Q: An aspartate on a helix of acylphosphatase sits where two loops of a nanobody meet this target. These are the starting sequences.

The acylphosphatase target: MIRTHVTVHGLVQAVGFRYYARAEAQRLGVSGWIRNRVDGAVEAEIEGDEAAVDAMLGWLDEGPPGANVTSISTTEVPPTGERGFHVTG

The nanobody binder: QVQLQESGGGLVQPGGSLRLSCAASGRLLGIRYMSWFRQAPGKEREFVATAKWYSDKTFYADSVQGRFTVSRDNAKNTVYLQMNSLKPEDTAVYYCAIALISSGYGEYDYWGQGTQVTVSS

What surrounds that aspartate?

A: Every structure and binding effect here comes from computation, with nothing measured. Numbering runs sequentially along each chain, not by an antibody scheme.

The aspartate is target Asp54, touched by the binder's Leu29 and Gly30 in CDR1 and Tyr54 in CDR2. Around it, binder Arg27 forms salt bridges with target Glu50 and Glu76, binder Arg32 with target Asp61, and binder Lys52 and Lys57 with target Glu62. From CDR3, Ile101 rests against target Leu57, Asp61 and Ile72, and Tyr105 against target Thr70. Each trial edits the parent, meaning the best design so far.

Q: Is the Ile31Thr variant predicted to bind better than the parent, worse, or the same?

A: Better, and the edit is carried forward. This CDR1 residue only grazes target Asp54, before and after, so the contacts do not explain the gain. A smaller, polar side chain may simply be more comfortable beside an acidic surface.

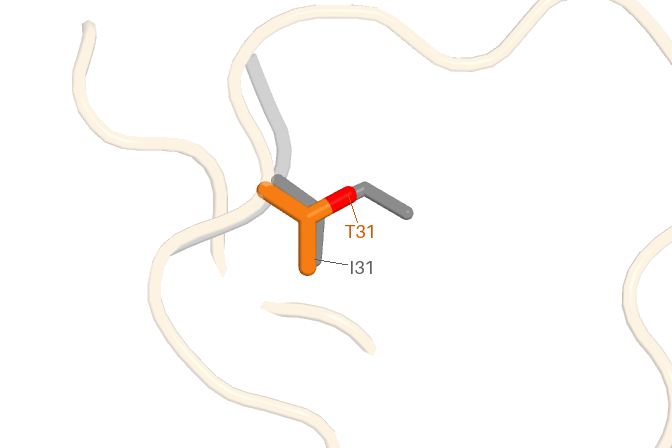
Ile31Thr, with the old side chain gray and the new one orange; target residues, blue in close-ups, are too distant to appear here. In every panel, a dashed line is a polar contact in that particular model; the text follows the consensus of the predictions, so the two can differ.

Q: Would Ile101Phe tighten or loosen the modelled grip on the target?

A: Loosen it, so isoleucine stays. In CDR3 it fits against target Leu57, Asp61 and Ile72, whereas the phenylalanine variant cannot be placed with confidence. The rigid ring may be too bulky for that patch.

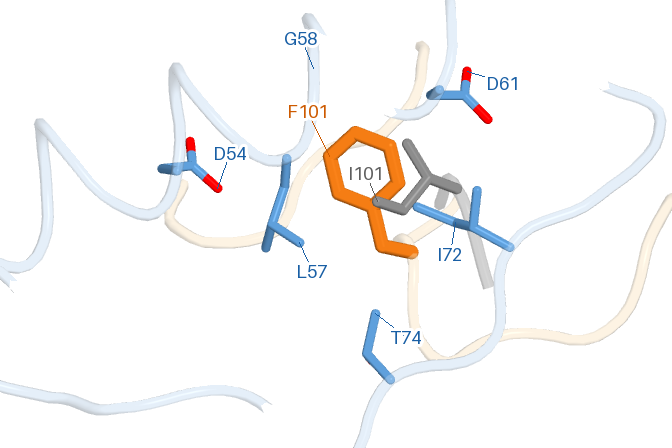
Ile101Phe beside target Asp54, Leu57, Gly58, Asp61, Ile72 and Thr74.

Q: Which direction does predicted binding move with Arg27Lys?

A: Downward, and the parent stands. The CDR1 arginine bridges target Glu50 and Glu76, while the lysine variant has no reliable bound structure. Lysine keeps the charge, which suggests that arginine's reach and broad guanidinium group matter for spanning these glutamates.

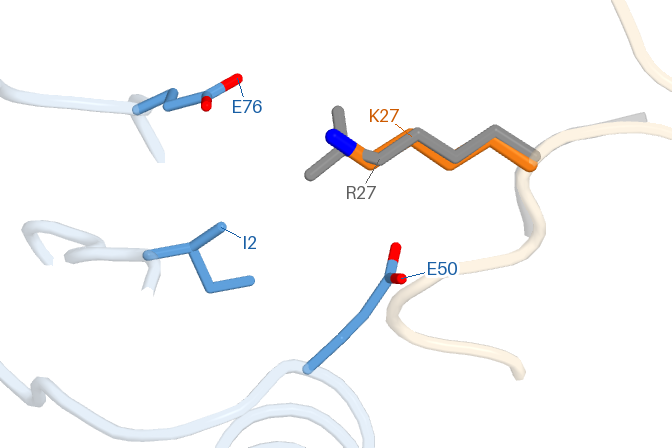
Arg27Lys with target Ile2, Glu50 and Glu76.

Q: Is Leu29Asn expected to be better, worse, or the same for binding?

A: Far worse, and it is dropped. Leucine in this CDR1 position nestles against target Ile2, Asp54 and Leu57. The asparagine variant's placement is uncertain, but a short, polar amide is probably a poor partner for the hydrocarbon side chains of Ile2 and Leu57.

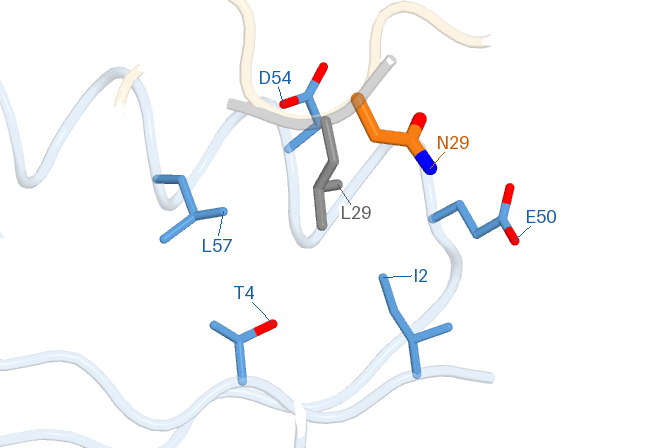
Leu29Asn among target Ile2, Thr4, Glu50, Asp54 and Leu57.

Q: Would Ile101Thr tighten or loosen the predicted grip?

A: Loosen it greatly, so the parent is unchanged. No trustworthy arrangement emerges to replace isoleucine's packing on target Leu57, Asp61 and Ile72. Threonine shares its branching but is smaller and polar. Together with the phenylalanine result, this suggests a need for a nonpolar side chain of moderate size.

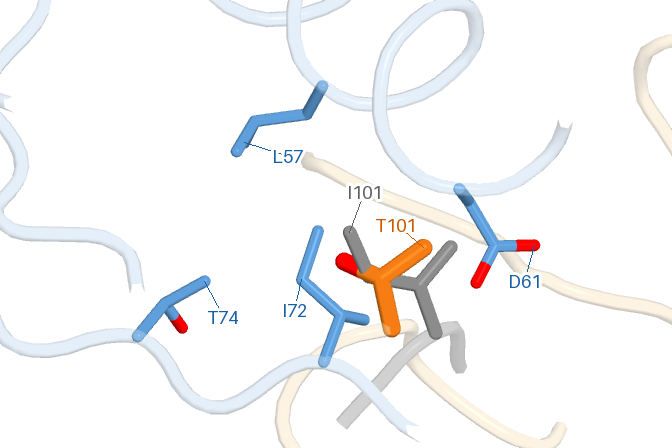
Ile101Thr with target Leu57, Asp61, Ile72 and Thr74.

Q: Which way does computed binding move with Leu28Ile?

A: Nowhere; it stays about flat, and leucine is kept. Either isomer merely brushes target Asp54 from CDR1, so moving the branch point probably changes little that the target encounters.

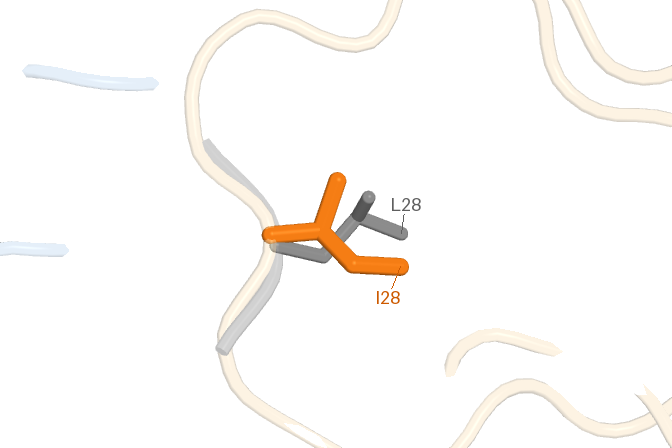
Leu28Ile, with no target residue near enough to draw.

Q: How does Leu29Gln compare with the parent in predicted binding?

A: Far worse, and it is set aside. Where leucine covers target Ile2, Asp54 and Leu57, glutamine yields no dependable model of the complex. It is longer than asparagine and also fares badly, which points to polarity more than reach as the problem.

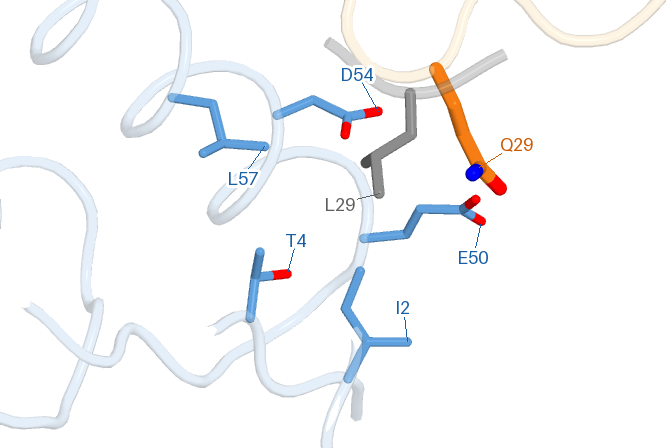
Leu29Gln among target Ile2, Thr4, Glu50, Asp54 and Leu57.

Q: Would Tyr54Ile be expected to tighten or loosen the binder's hold?

A: Loosen it, so the edit is not kept. The CDR2 tyrosine hydrogen-bonds to target Asp54 and lies along the helix over Asp54, Ala55 and Gly58. Isoleucine still touches Ala55 and Gly58, but its side chain cannot donate a hydrogen bond. Losing the aspartate is the likely cost.

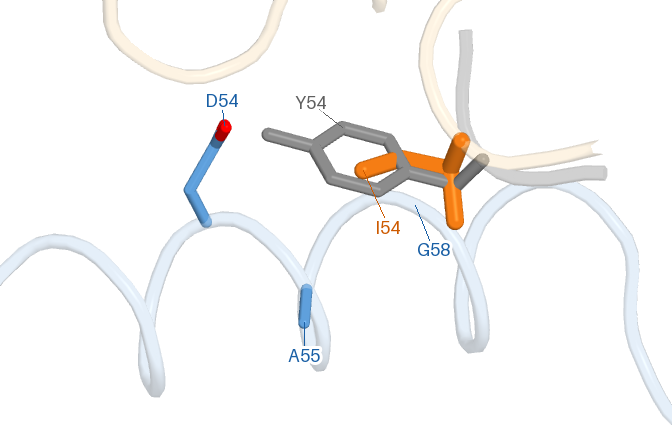
Tyr54Ile against target Asp54, Ala55 and Gly58.

Q: Which direction does modelled binding move with Tyr54His?

A: Sharply upward, and His54 joins Thr31 in the parent. Histidine keeps the hydrogen bond to target Asp54, adds one to that residue's backbone, and lies against Asp54 and Gly58, giving up Ala55. The smaller ring plausibly brings its polar atoms to this helix at a more suitable distance than tyrosine's does.

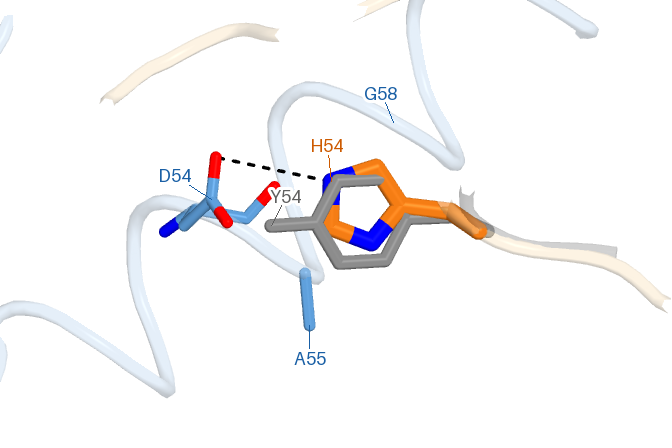
Tyr54His against target Asp54, Ala55 and Gly58.

Q: Is Leu28Asp better, worse, or the same for predicted binding?

A: Far worse, so leucine remains. Its light touch on target Asp54 gives way to no lasting contact. Next door, binder Arg27 leaves target Glu50 and Glu76 and pairs with Asp54 instead. A negative charge near this acidic face may disturb the loop, so even a peripheral position can matter.

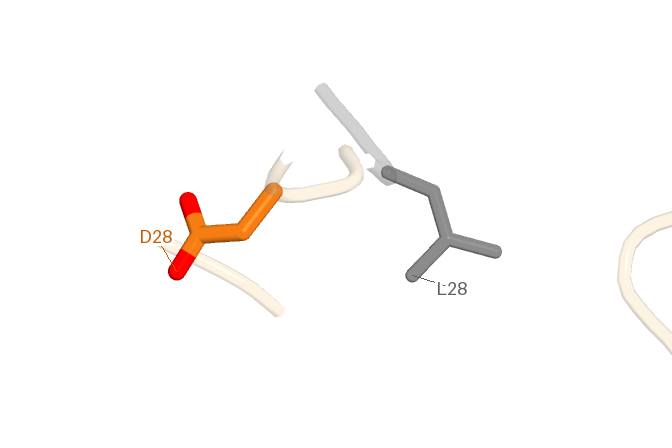
Leu28Asp, with no target residue close enough to show.

Q: Would Tyr105Leu tighten or loosen the computed grip?

A: Neither, likely, and the parent keeps tyrosine. In the parent, this CDR3 residue leans on target Thr70 and hydrogen-bonds to the backbone of target Val69. Leucine holds no consistent contact, so those interactions appear to contribute little.

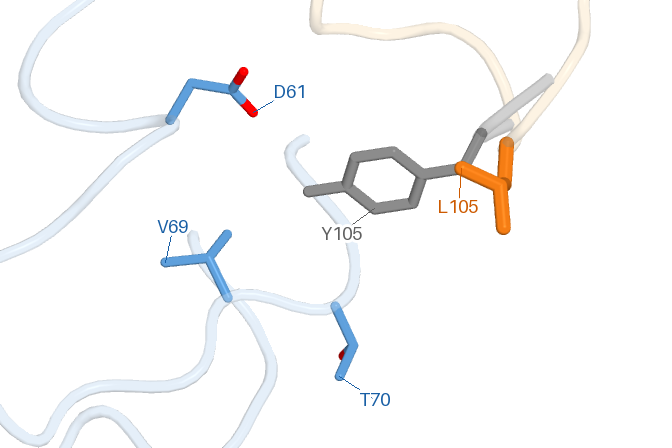
Tyr105Leu near target Asp61, Val69 and Thr70.

Q: Where does predicted binding go with Gly30His?

A: Steeply downward, and glycine stays. The backbone hydrogen bond from this CDR1 position to target Asp54 survives, and histidine reaches target Leu57. However, binder Leu29 comes off target Ile2 and Leu57 and meets Glu50 instead. The added side chain seems to crowd its neighbour off the hydrophobic patch.

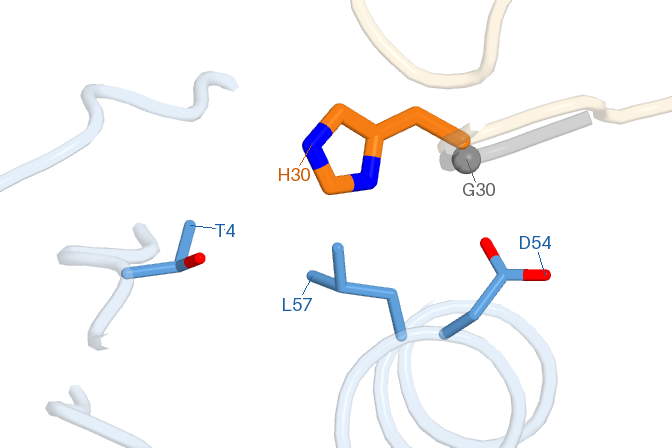
Gly30His with target Thr4, Asp54 and Leu57.

Q: Is the Leu29Phe variant predicted to bind better, worse, or the same?

A: Better, and it becomes the parent. Phenylalanine retains leucine's contacts with target Ile2, Asp54 and Leu57 and extends to Glu50 and Val53. Elsewhere, binder Tyr105 gains a hydrogen bond to target Asp61, while binder His54 loses its bond to the Asp54 backbone. Fuller nonpolar coverage is the likely benefit, consistent with the poor showing of both amides here.

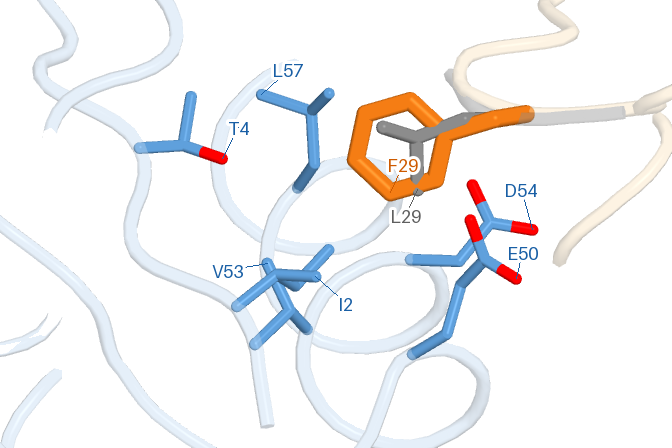
Leu29Phe among target Ile2, Thr4, Glu50, Val53, Asp54 and Leu57.

Q: On this parent, would Ile101Phe tighten or loosen the modelled grip?

A: Loosen it greatly, so isoleucine stays again. The ring keeps target Leu57, Asp61 and Ile72 and adds Gly58, but binder Tyr105 loses hold of target Asp61, Val69 and Thr70. Since replacing that tyrosine makes little difference in an earlier trial, its detachment may not explain the drop. An awkward fit of the larger ring is plausible.

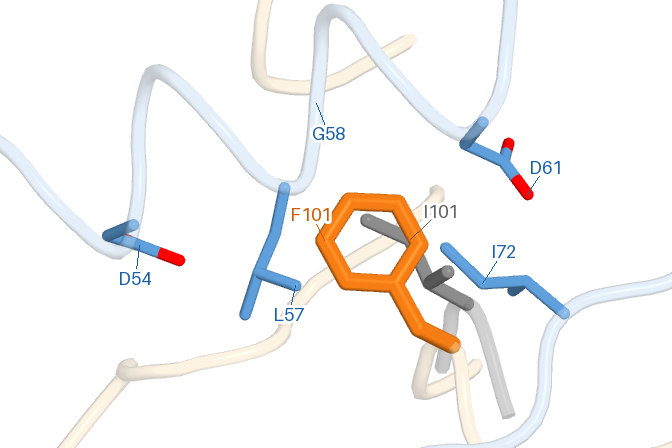
Ile101Phe beside target Asp54, Leu57, Gly58, Asp61 and Ile72.

Q: Which direction is binding expected to move with Arg32Asn?

A: Far downward, and arginine is retained. Its salt bridge from CDR1 to target Asp61 becomes a hydrogen bond from a neutral amide. Binder Lys52 switches from target Glu62 to Asp61, and binder Tyr105 loses its hydrogen bonds to target Asp61 and Val69. The long, positive side chain probably both anchors Asp61 and keeps nearby pairings in order.

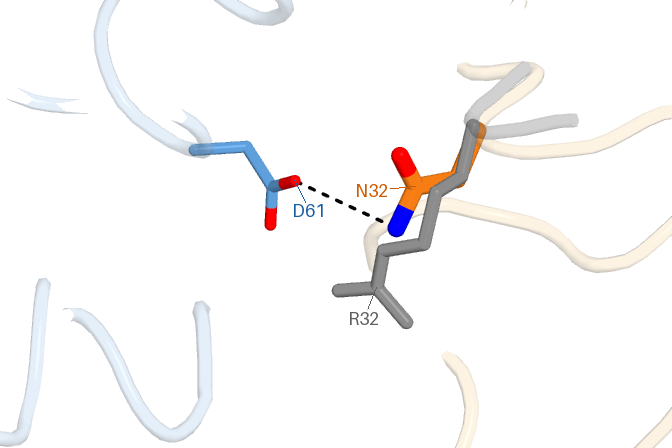
Arg32Asn with target Asp61.

Q: Is Ser102Asp better, worse, or the same in computed binding?

A: Worse, so serine stays. This CDR3 serine only skims target Ile72 and Thr74, and aspartate actually gains a hydrogen bond to Thr74. The contacts therefore do not account for the decline. Bringing a carboxylate toward an acidic target, and partly out of water, may cost more than the bond returns.

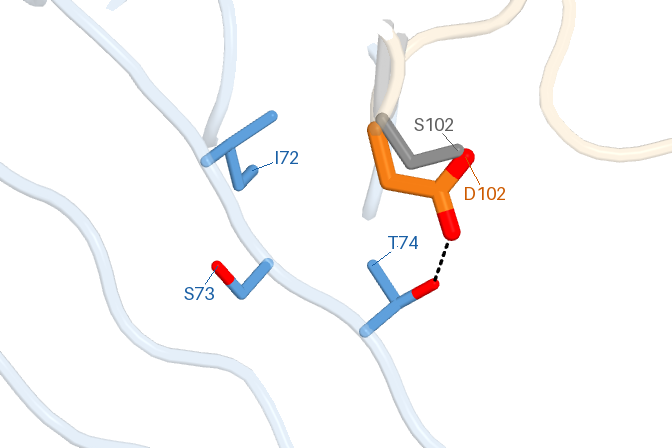
Ser102Asp beside target Ile72, Ser73 and Thr74.

Q: Would Ala99Lys tighten or loosen the predicted hold?

A: Probably neither, and the edit is not adopted. Neither residue at this CDR3 position engages the target steadily, so the added charge finds no partner. Binder Tyr105 loses its contacts with target Asp61, Val69 and Thr70, again suggesting that they are dispensable.

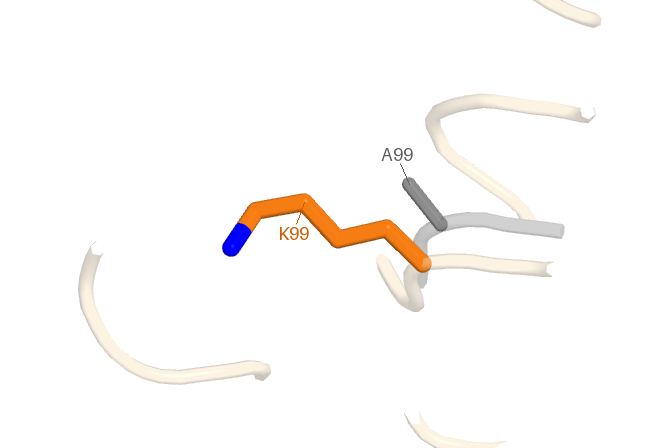
Ala99Lys, with no target residue within drawing distance.

Q: Which way does modelled binding move with His54Thr?

A: Sharply downward, so histidine stays. Threonine touches target Asp54 and Ala55 but lacks the hydrogen bond to Asp54 and the contact with Gly58. Binder Phe29 also loses target Glu50, and binder Tyr105 its bond to target Val69. Threonine's hydroxyl probably falls short of the aspartate; as with isoleucine, losing that bond accompanies weaker predicted binding.

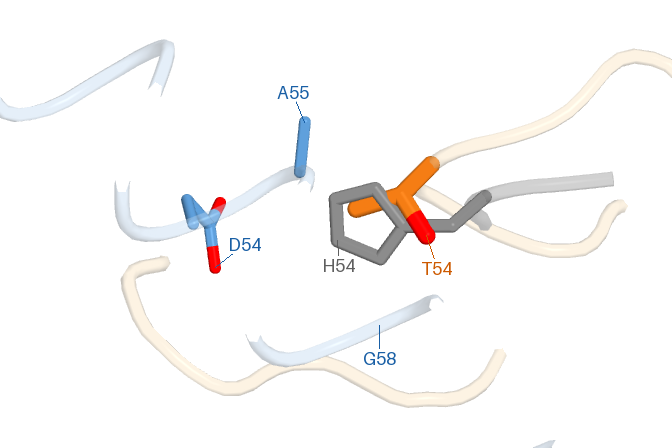
His54Thr against target Asp54, Ala55 and Gly58.

Q: Is Gly104Pro predicted to bind better than the parent, worse, or the same?

A: About the same, and glycine is kept. Neither residue makes a persistent contact with the target, and CDR3 appears to tolerate a stiffer backbone here without profiting from it.

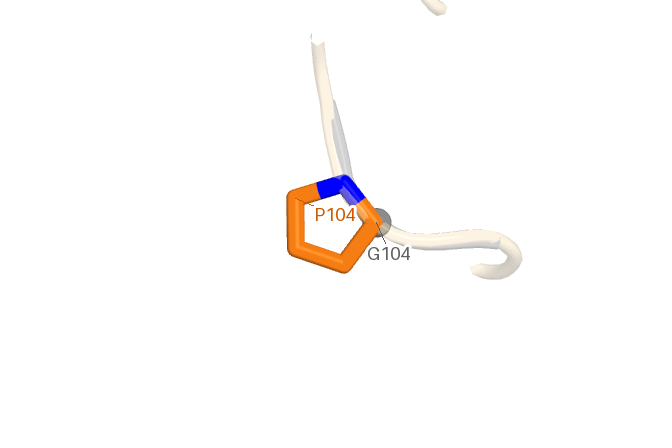
Gly104Pro, with no target residue near enough to appear.

Q: Which design comes out best overall?

A: The one carrying Ile31Thr, Tyr54His and Leu29Phe. It is predicted to bind far better than the starting nanobody, with moderate confidence in the modelled interface.

Its sequence is: QVQLQESGGGLVQPGGSLRLSCAASGRLFGTRYMSWFRQAPGKEREFVATAKWHSDKTFYADSVQGRFTVSRDNAKNTVYLQMNSLKPEDTAVYYCAIALISSGYGEYDYWGQGTQVTVSS

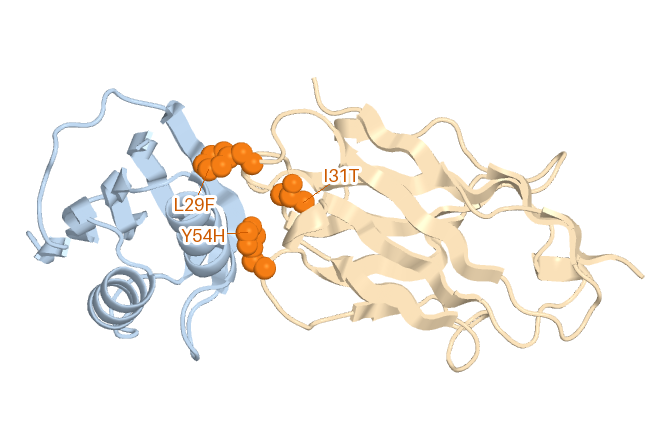
The whole final complex, with the target pale blue, the binder pale orange and the side chains changed by Leu29Phe, Ile31Thr and Tyr54His as orange spheres.

Q: What does this target want from a binder?

A: The predictions favor well-fitted nonpolar side chains around target Leu57, with positive charges placed on the surrounding acids. Binder position 29 does best with phenylalanine spread over target Ile2, Val53 and Leu57. Position 101 prefers isoleucine, against target Leu57 and Ile72, to either a large ring or a small polar group.

At target Asp54, they favor a hydrogen-bonding ring at binder position 54, histidine above tyrosine, along with a glycine at 30 that bonds through its backbone and leaves its neighbour room. Threonine is preferred to isoleucine at 31, for unclear reasons. Arginine is favored at binder 27, for target Glu50 and Glu76, and at 32, for target Asp61. Binder Lys52 and Lys57 pair with target Glu62, though no trial edits them.

The predictions disfavor polar amides at binder position 29, bulk at 30 or 101, shorter replacements for either arginine, and aspartate at 28 or 102. They are largely indifferent to the edits tried at 99, 104 and 105, and they do not reward an added contact that comes with poor fit or unsuitable charge.